# Variants of a nanobody against a DUF4143 domain-containing protein

Target, a DUF4143 domain-containing protein from Bacteroidales: MLLENLVAIQLFRIYGHDFDNGRVFFYHDGYEVDFYIPDDELAIQVSCSLRDEETRKRETEALQKLPHRLSCRRRLILTYDEEETISDKHGTIEVLPVWKWLLEVTQ

Starting nanobody, numbered straight along the chain: EVQLVESGGGQVETGGSLRLSCQASGSISDLLLVAWFRQRPGKEREFVATIFIEDNVTTYGSSVKGRFTISRDNAKSTVYLQMNSLKPEDTAVYYCYARSLEEESWGQGTQVTVSS

Co-folded model of the target and the binder:
Amino acid sequence: MLLENLVAIQLFRIYGHDFDNGRVFFYHDGYEVDFYIPDDELAIQVSCSLRDEETRKRETEALQKLPHRLSCRRRLILTYDEEETISDKHGTIEVLPVWKWLLEVTQ
Amino acid sequence: EVQLVESGGGQVETGGSLRLSCQASGSISDLLLVAWFRQRPGKEREFVATIFIEDNVTTYGSSVKGRFTISRDNAKSTVYLQMNSLKPEDTAVYYCYARSLEEESWGQGTQVTVSS
Repeated sequence: MLLENLVAIQLFRIYGHDFDNGRVFFYHDGYEVDFYIPDDELAIQVSCSLRDEETRKRETEALQKLPHRLSCRRRLILTYDEEETISDKHGTIEVLPVWKWLLEVTQ
Repeated sequence: EVQLVESGGGQVETGGSLRLSCQASGSISDLLLVAWFRQRPGKEREFVATIFIEDNVTTYGSSVKGRFTISRDNAKSTVYLQMNSLKPEDTAVYYCYARSLEEESWGQGTQVTVSS
């Protein structure tokens, strides 16, 4: 997915990757989370859109399951143009358009 | 570093049209995205439109969707913002923004004034 590649490239620039200790991980164990950054306790899903109900469910449910396994201070879904806050028992999941996230991380 | 030069701003009456241009110093094919932002008097800078270069996906702020169109011309290293059905609320300084693999760049801005 082209949007996922854009996000990956930016994360690699921000956090880097050393040979022995990666700073950006893909999580896969029964469900998938595209990026997890342990240093910031940050989980990121990338989806072109959440307008498809099945896609929305899959991406959101993965981020709702993840706090059981890994510490999460912030949980994001990055999209082309959608912005939303989803509340659950672990706090919030933020849906952001990628342009807004890019401005955040450039600072 | 990519340099961006905006042009096409000016004064126009309500209901009119303008086309803004953002010329990049290098090939826009190497960019990740180009966007337009605007700053209205007394307001913070706000998102207007984005074009993602690799897949040509375009997105728009809710206040301009259906009236504005972002596009590009790779041969001229230029991104355009076609602004139709202009309203006084569209009066702002419009800024071009580009993101590459390594850097971001902002233009200096071009004034658009829409009179009643």

All structures and binding effects described here are computed predictions; none has been measured.

## L33F

The starting design is the first parent, meaning the running best. Could L33F, in CDR1, weaken its interaction with the target?

Yes, the variant is predicted to bind far more weakly, so the parent stays. Leu33 sits against the target's helical Leu102, and Phe33 still does. The contacts therefore do not explain the size of the drop.

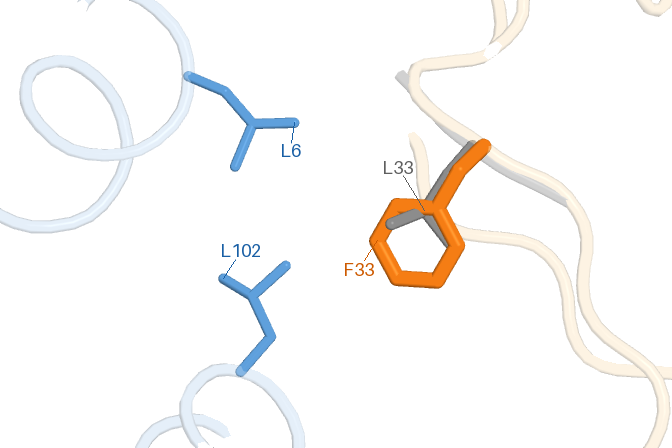
L33F in close-up, with the old side chain in gray, the new one in orange, and target residues Leu6 and Leu102 in blue. These views use one predicted model apiece and draw its polar contacts as dashes; the description keeps to bonds found in a majority of the models.

## R99I

Which better describes the R99I variant, changed in CDR3: a stronger binder than the parent, or a weaker one?

A weaker one, by prediction, and the parent is kept. The binder's Arg99 hydrogen-bonds to the target's Gln10 and Thr106 and to the backbone of Leu102, while also resting against Leu102. Ile99 keeps only that last, nonpolar contact. The binder's Glu104 picks up a hydrogen bond to Thr106, which does not appear to compensate. The likely reason is that isoleucine's side chain cannot hydrogen-bond.

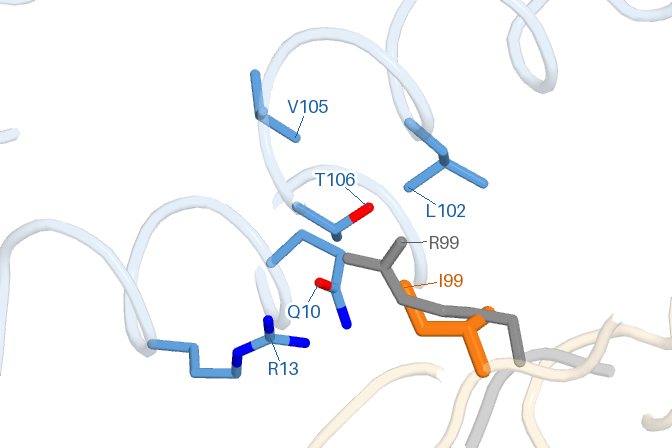
R99I in close-up, with target residues Gln10, Arg13, Leu102, Val105 and Thr106.

## F52I

Does the F52I substitution, in CDR2, tend to improve or spoil binding to the target?

It is predicted to spoil it badly, and the parent is unchanged. Phe52 touches three target residues: Leu6, Tyr80 and Val98. Ile52 keeps only Tyr80. Nearby, the binder's Asp55 gains contact with Tyr80 as Thr59 loses it. Isoleucine is smaller and not aromatic, so it probably covers too little of this greasy patch.

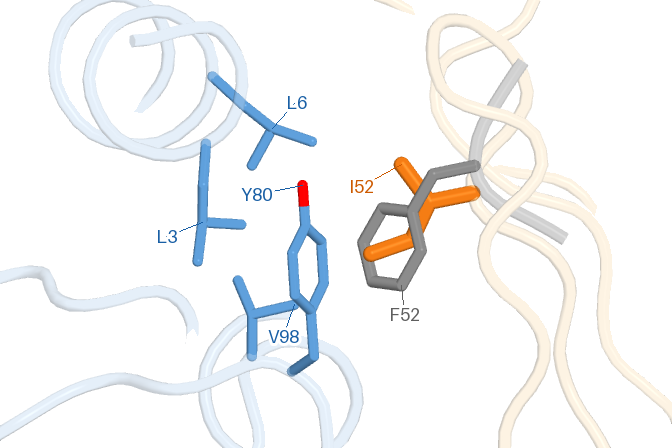
F52I in close-up, with target residues Leu3, Leu6, Tyr80 and Val98.

## L33D

Could L33D weaken the interaction with the target?

Yes, much weaker binding is expected, and the parent stands. Leu33 offers a nonpolar side chain to the target's equally nonpolar Leu102. For Asp33 the model gives no placement reliable enough to read contacts from. A plausible reason is that a negative charge suits a leucine neighbor poorly.

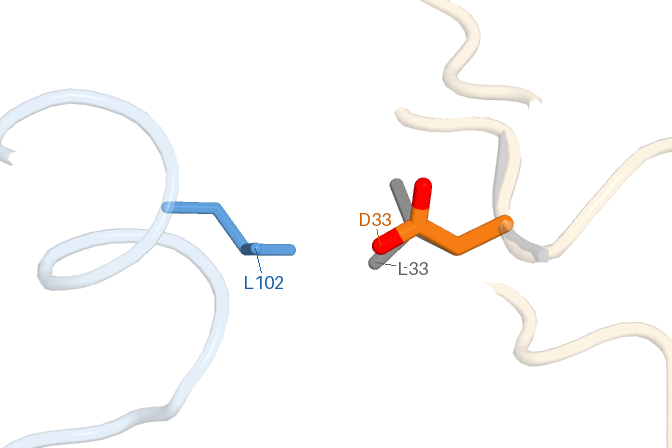
L33D in close-up, the variant laid onto the earlier design's pose, with target residue Leu102.

## Y97V + E104T

Which better describes the Y97V + E104T variant, with both changes in CDR3: a stronger binder than the parent, or a weaker one?

Neither; it is predicted to bind about equally well, and the parent is retained. Tyr97 lies against the target's Leu103, a contact Val97 does not hold steadily. Glu104 touches Thr106, whereas Thr104 reaches Leu103 and hydrogen-bonds to Thr106. The binder's Arg99 also gains contact with Thr106, but the backbone hydrogen bond from Glu102 to the target's Arg13 disappears. Gains and losses may roughly cancel, though the pair does not show what either substitution does alone.

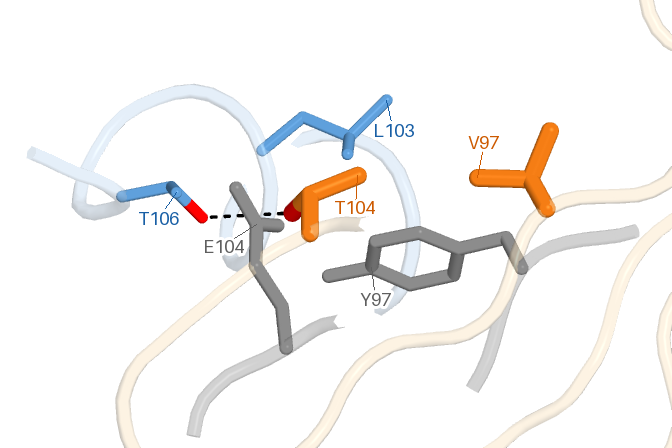
Y97V + E104T in close-up, with target residues Leu103 and Thr106.

## E54D + T59Y

Does the E54D + T59Y pair, in CDR2, tend to improve or spoil binding to the target?

It is predicted to spoil it severely, so the parent remains. In the parent, Glu54 rests on the target's Leu2, and Thr59 on Tyr80 and Asp81. Neither new side chain can be placed with confidence. E54D keeps the charge on a shorter side chain, while T59Y adds considerable bulk, but nothing here separates their effects.

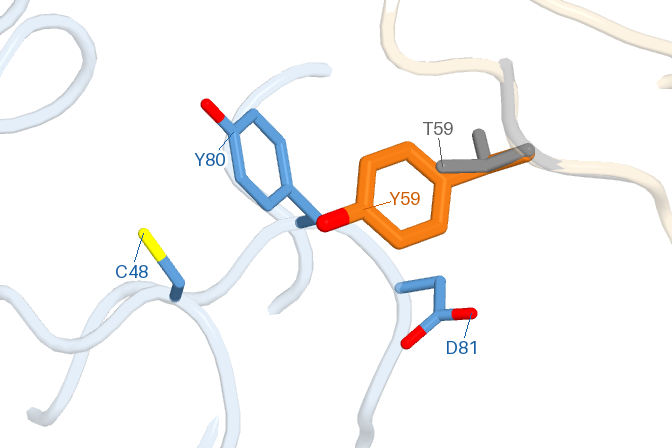
T59Y in close-up, the variant laid onto the earlier design's pose, with target residues Cys48, Tyr80 and Asp81.

## V57Y

Could V57Y, in CDR2, weaken the interaction with the target?

Yes, it likely does, according to the prediction, and the parent is not replaced. Val57 sits against the target's Tyr80, in a loop, and Tyr57 makes the same contact. An aromatic pair might look attractive, but it brings no predicted benefit, and the contacts do not show why.

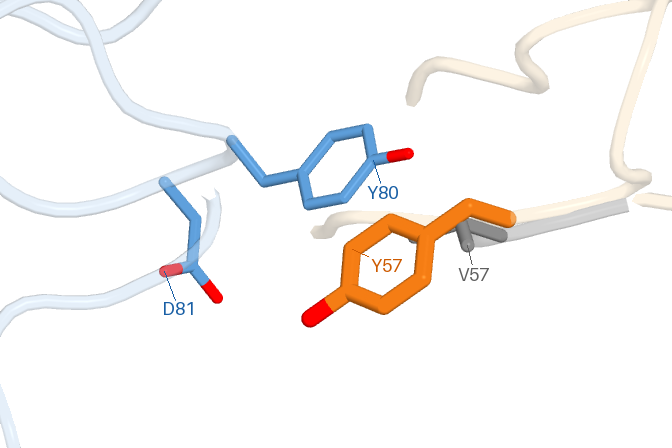
V57Y in close-up, with target residues Tyr80 and Asp81.

## L32F + E102W

Which better describes the L32F + E102W variant, changed in CDR1 and CDR3: a stronger binder than the parent, or a weaker one?

A much weaker one, by prediction; the parent holds. Leu32 touches the target's Leu6, and Phe32 spreads over Leu2, Leu6 and Ile9. At the other site, Trp102 makes only slight contact with Arg13 and lacks the backbone hydrogen bond that Glu102 makes there. Binder residues Leu33 and Phe52 also lose their contacts with Leu102 and Leu6, respectively. The wider reach of Phe32 apparently does not make up for these losses, but the two substitutions cannot be judged separately.

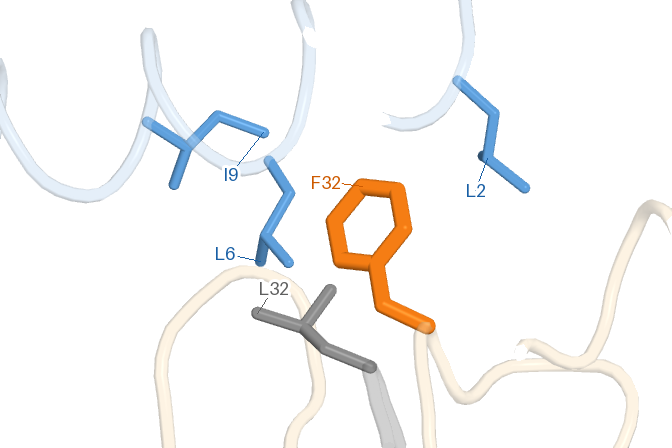
L32F in close-up, with target residues Leu2, Leu6 and Ile9.

## D55V + T59L

Does the D55V + T59L pair, in CDR2, tend to improve or spoil binding to the target?

It is predicted to spoil it heavily, and the parent stays in place. Asp55 touches the target's Leu2 and hydrogen-bonds to Tyr80, while Thr59 lies against Tyr80 and Asp81. The new side chains have no dependable modelled position. Valine cannot replace the hydrogen bond through its side chain, which may contribute, but the share owed to T59L is unknown.

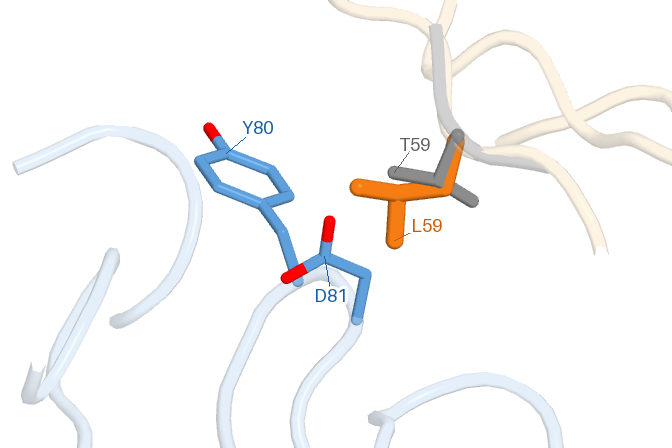
T59L in close-up, the variant laid onto the earlier design's pose, with target residues Tyr80 and Asp81.

## L32A

Could L32A, in CDR1, weaken the interaction with the target?

Yes, a large loss is predicted, and the parent is kept. Leu32 fits against the target's Leu6; Ala32 hardly reaches it. Other contacts vanish too: Leu33 with Leu102, Phe52 with Leu6, and the hydrogen bond from Arg99 to Thr106. The small alanine side chain probably leaves the nonpolar surface around Leu6 poorly covered.

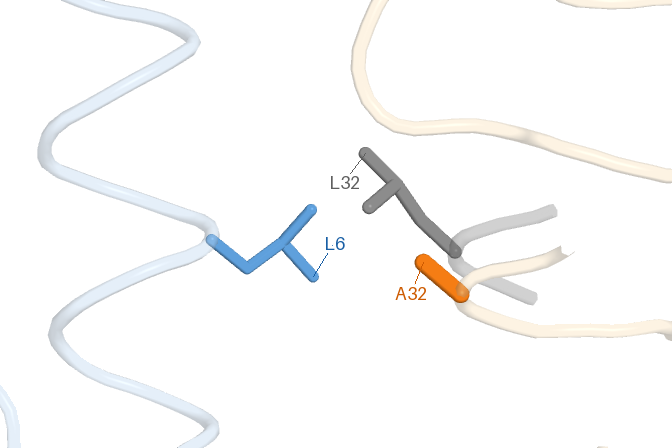
L32A in close-up, with target residue Leu6.

## F52E + R99L

Which better describes the F52E + R99L variant, changed in CDR2 and CDR3: a stronger binder than the parent, or a weaker one?

A far weaker one, by prediction, so the parent carries on. Phe52 covers the target's Leu6, Tyr80 and Val98, and Arg99 supplies hydrogen bonds to Gln10, Thr106 and the backbone of Leu102. Neither replacement settles into a credible position. The swap puts a charge where the parent is greasy and a greasy side chain where it is charged, a likely mismatch at both sites, though the damage cannot be divided between them.

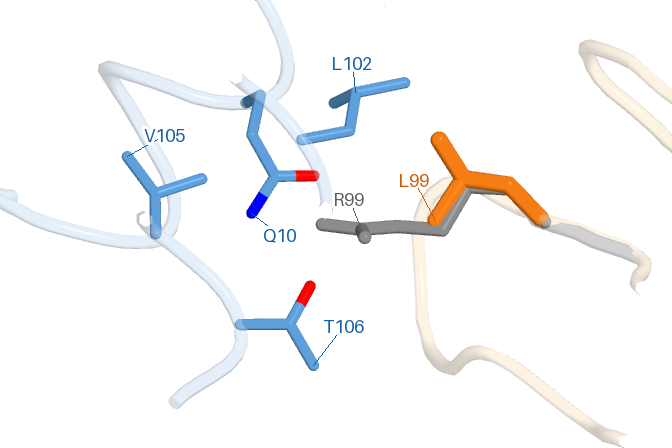
R99L in close-up, the variant laid onto the earlier design's pose, with target residues Gln10, Leu102, Val105 and Thr106.

## L101Q + E102T

Does the L101Q + E102T pair, in CDR3, tend to improve or spoil binding to the target?

It is predicted to improve it, and this variant becomes the new parent. Gln101 keeps Leu101's contact with the target's Ile9, and its backbone gains a hydrogen bond to Gln10. Thr102 only grazes Arg13, without the backbone hydrogen bond Glu102 had made. Elsewhere, Phe52 gains contact with Leu3. The new contacts at Gln10 and Leu3 may outweigh the loss at Arg13, but the credit belongs to the pair.

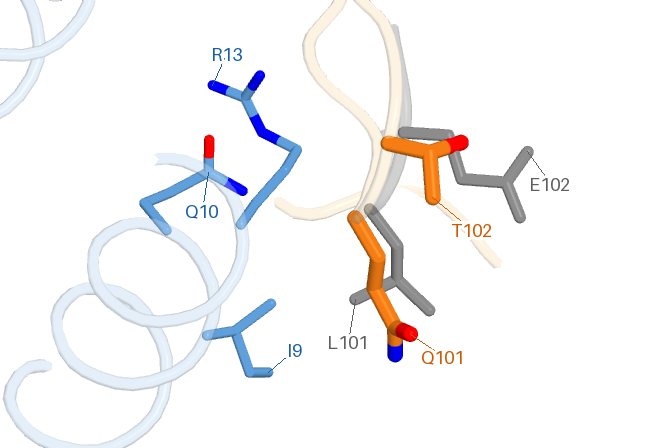
L101Q + E102T in close-up, with target residues Ile9, Gln10 and Arg13.

## Q101V

Could Q101V, made on the new parent, weaken the interaction with the target?

Unlikely; it should stay similar, and the parent keeps Gln101. Val101 still touches the target's Ile9, and its backbone still hydrogen-bonds to Gln10. Because that bond comes from the backbone, it can plausibly survive a change from a polar to a nonpolar side chain.

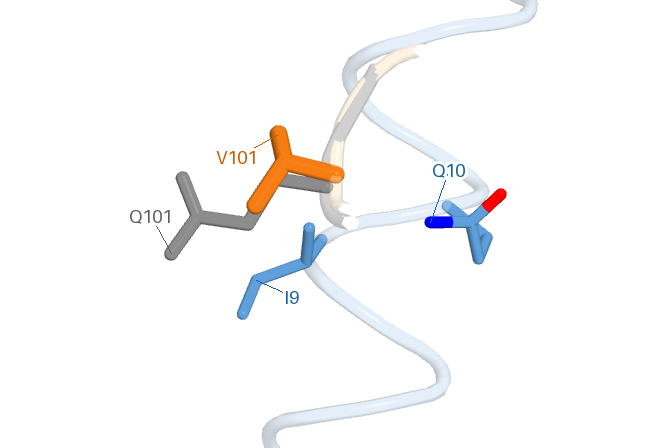
Q101V in close-up, with target residues Ile9 and Gln10.

## T102E + E104D

Which better describes the T102E + E104D variant, with both changes in CDR3: a stronger binder than the parent, or a weaker one?

A stronger one, by prediction, and it becomes the parent. Position 102 returns to the starting design's glutamate, which touches the target's Arg13 as lightly as Thr102 did. Glu104 had only slight contact with Leu103, Thr106 and Gln107, while Asp104 forms a salt bridge with Arg13. That pairing of opposite charges is a reasonable explanation, although T102E was not tested apart from it.

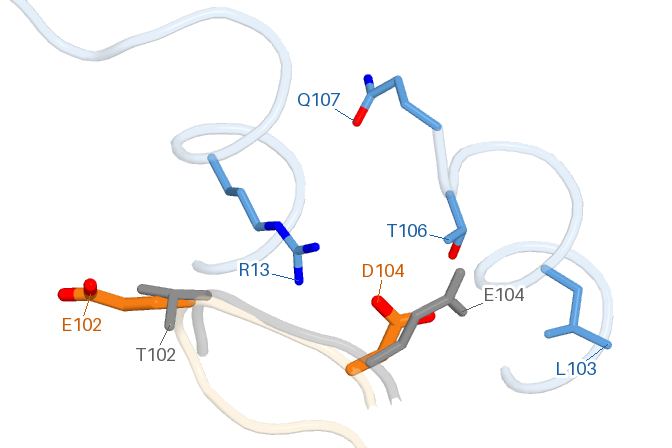
T102E + E104D in close-up, with target residues Arg13, Leu103, Thr106 and Gln107.

## L33F on the new parent

The parent now carries Gln101, Glu102 and Asp104. Does the L33F substitution tend to improve or spoil its binding to the target?

It is predicted to improve it, and the variant becomes the parent. Leu33 touches only Leu102; Phe33 touches both Leu102 and Trp99. The binder's Arg99 gains contact with Thr106, while Phe52 gives up Leu3 and Val98. Aromatic contact with Trp99 may explain the gain. In the starting design, the same substitution touched only Leu102 and was predicted to be far worse, so its value seems to depend on the surrounding CDR3.

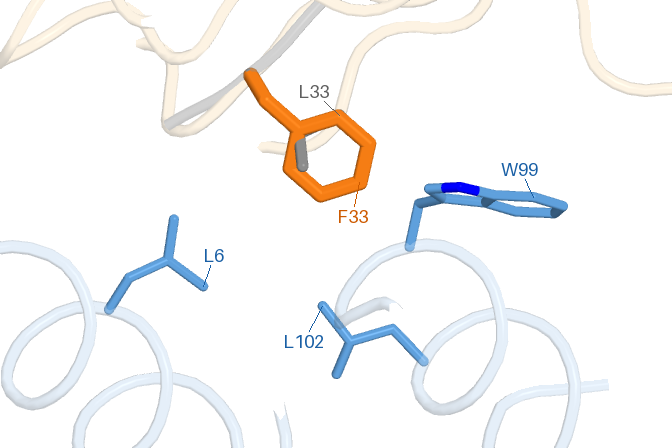
L33F in close-up on the newer parent, with target residues Leu6, Trp99 and Leu102.

## D55W + Y97F

Could D55W + Y97F, in CDR2 and CDR3, weaken the interaction with the target?

Yes, far weaker binding is predicted, and the parent remains. Asp55 had touched Leu2 and hydrogen-bonded to Tyr80. Trp55 hydrogen-bonds to Tyr80's backbone and spreads over Tyr80, Val98, Trp99 and Leu102. Yet the whole pose shifts: Phe33 leaves Trp99 and Leu102 for Thr106, Leu32 loses Ile9, and Phe97 lacks Tyr97's contact with Leu103. Phe52 gains Trp99 and Leu103. The bulky tryptophan may displace the earlier fit, but the pair leaves this uncertain.

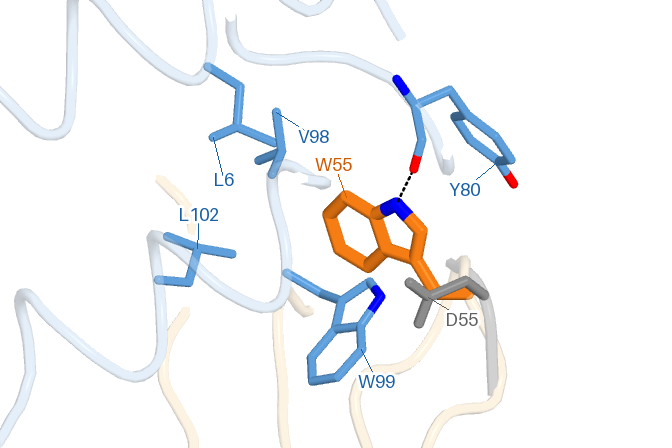
D55W in close-up, the old binder laid onto the new pose, with target residues Leu6, Tyr80, Val98, Trp99 and Leu102.

## The best design

The best design is the parent carrying L33F + L101Q + E104D relative to the start. It is predicted to bind far better than the starting design, with a confidently modelled interface.

Final nanobody: EVQLVESGGGQVETGGSLRLSCQASGSISDLLFVAWFRQRPGKEREFVATIFIEDNVTTYGSSVKGRFTISRDNAKSTVYLQMNSLKPEDTAVYYCYARSQEEDSWGQGTQVTVSS

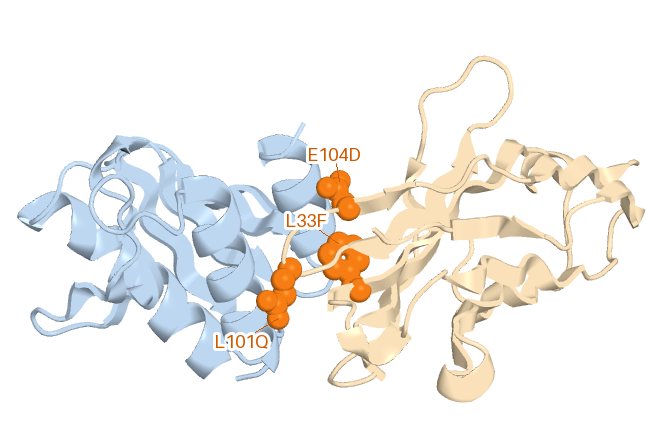
The whole final complex, with the target in pale blue, the binder in pale orange, and the side chains that differ from the start as orange spheres.

## What this target wants from a binder

The predictions favor a nonpolar core flanked by well-placed polar contacts. At position 32, leucine suits the target's Leu6 and its neighbors; alanine is too small, and phenylalanine failed only in a pair. At 52, phenylalanine is preferred over isoleucine. Position 33 also wants a nonpolar side chain, not aspartate; phenylalanine helps there only alongside the improved CDR3. Framework residues Phe37 and Phe47 add contacts with Trp99, but were never varied.

Arg99 is worth keeping for its hydrogen bonds, since isoleucine loses them. Asp104 is favored for its salt bridge with the target's Arg13, with the caution that it arrived together with T102E. Position 101 accepts glutamine or valine equally, probably because its backbone makes the hydrogen bond to Gln10.

Around the target's Tyr80, the predictions favor keeping Val57 over tyrosine. Keeping Asp55 and Thr59 is also the safer choice, though their replacements were tested only in pairs, as was E54D. The roles of positions 97 and 102 remain unresolved for the same reason. Above all, avoid putting charge into the nonpolar core, trimming its side chains, or counting added bulk and extra contacts as a gain in themselves.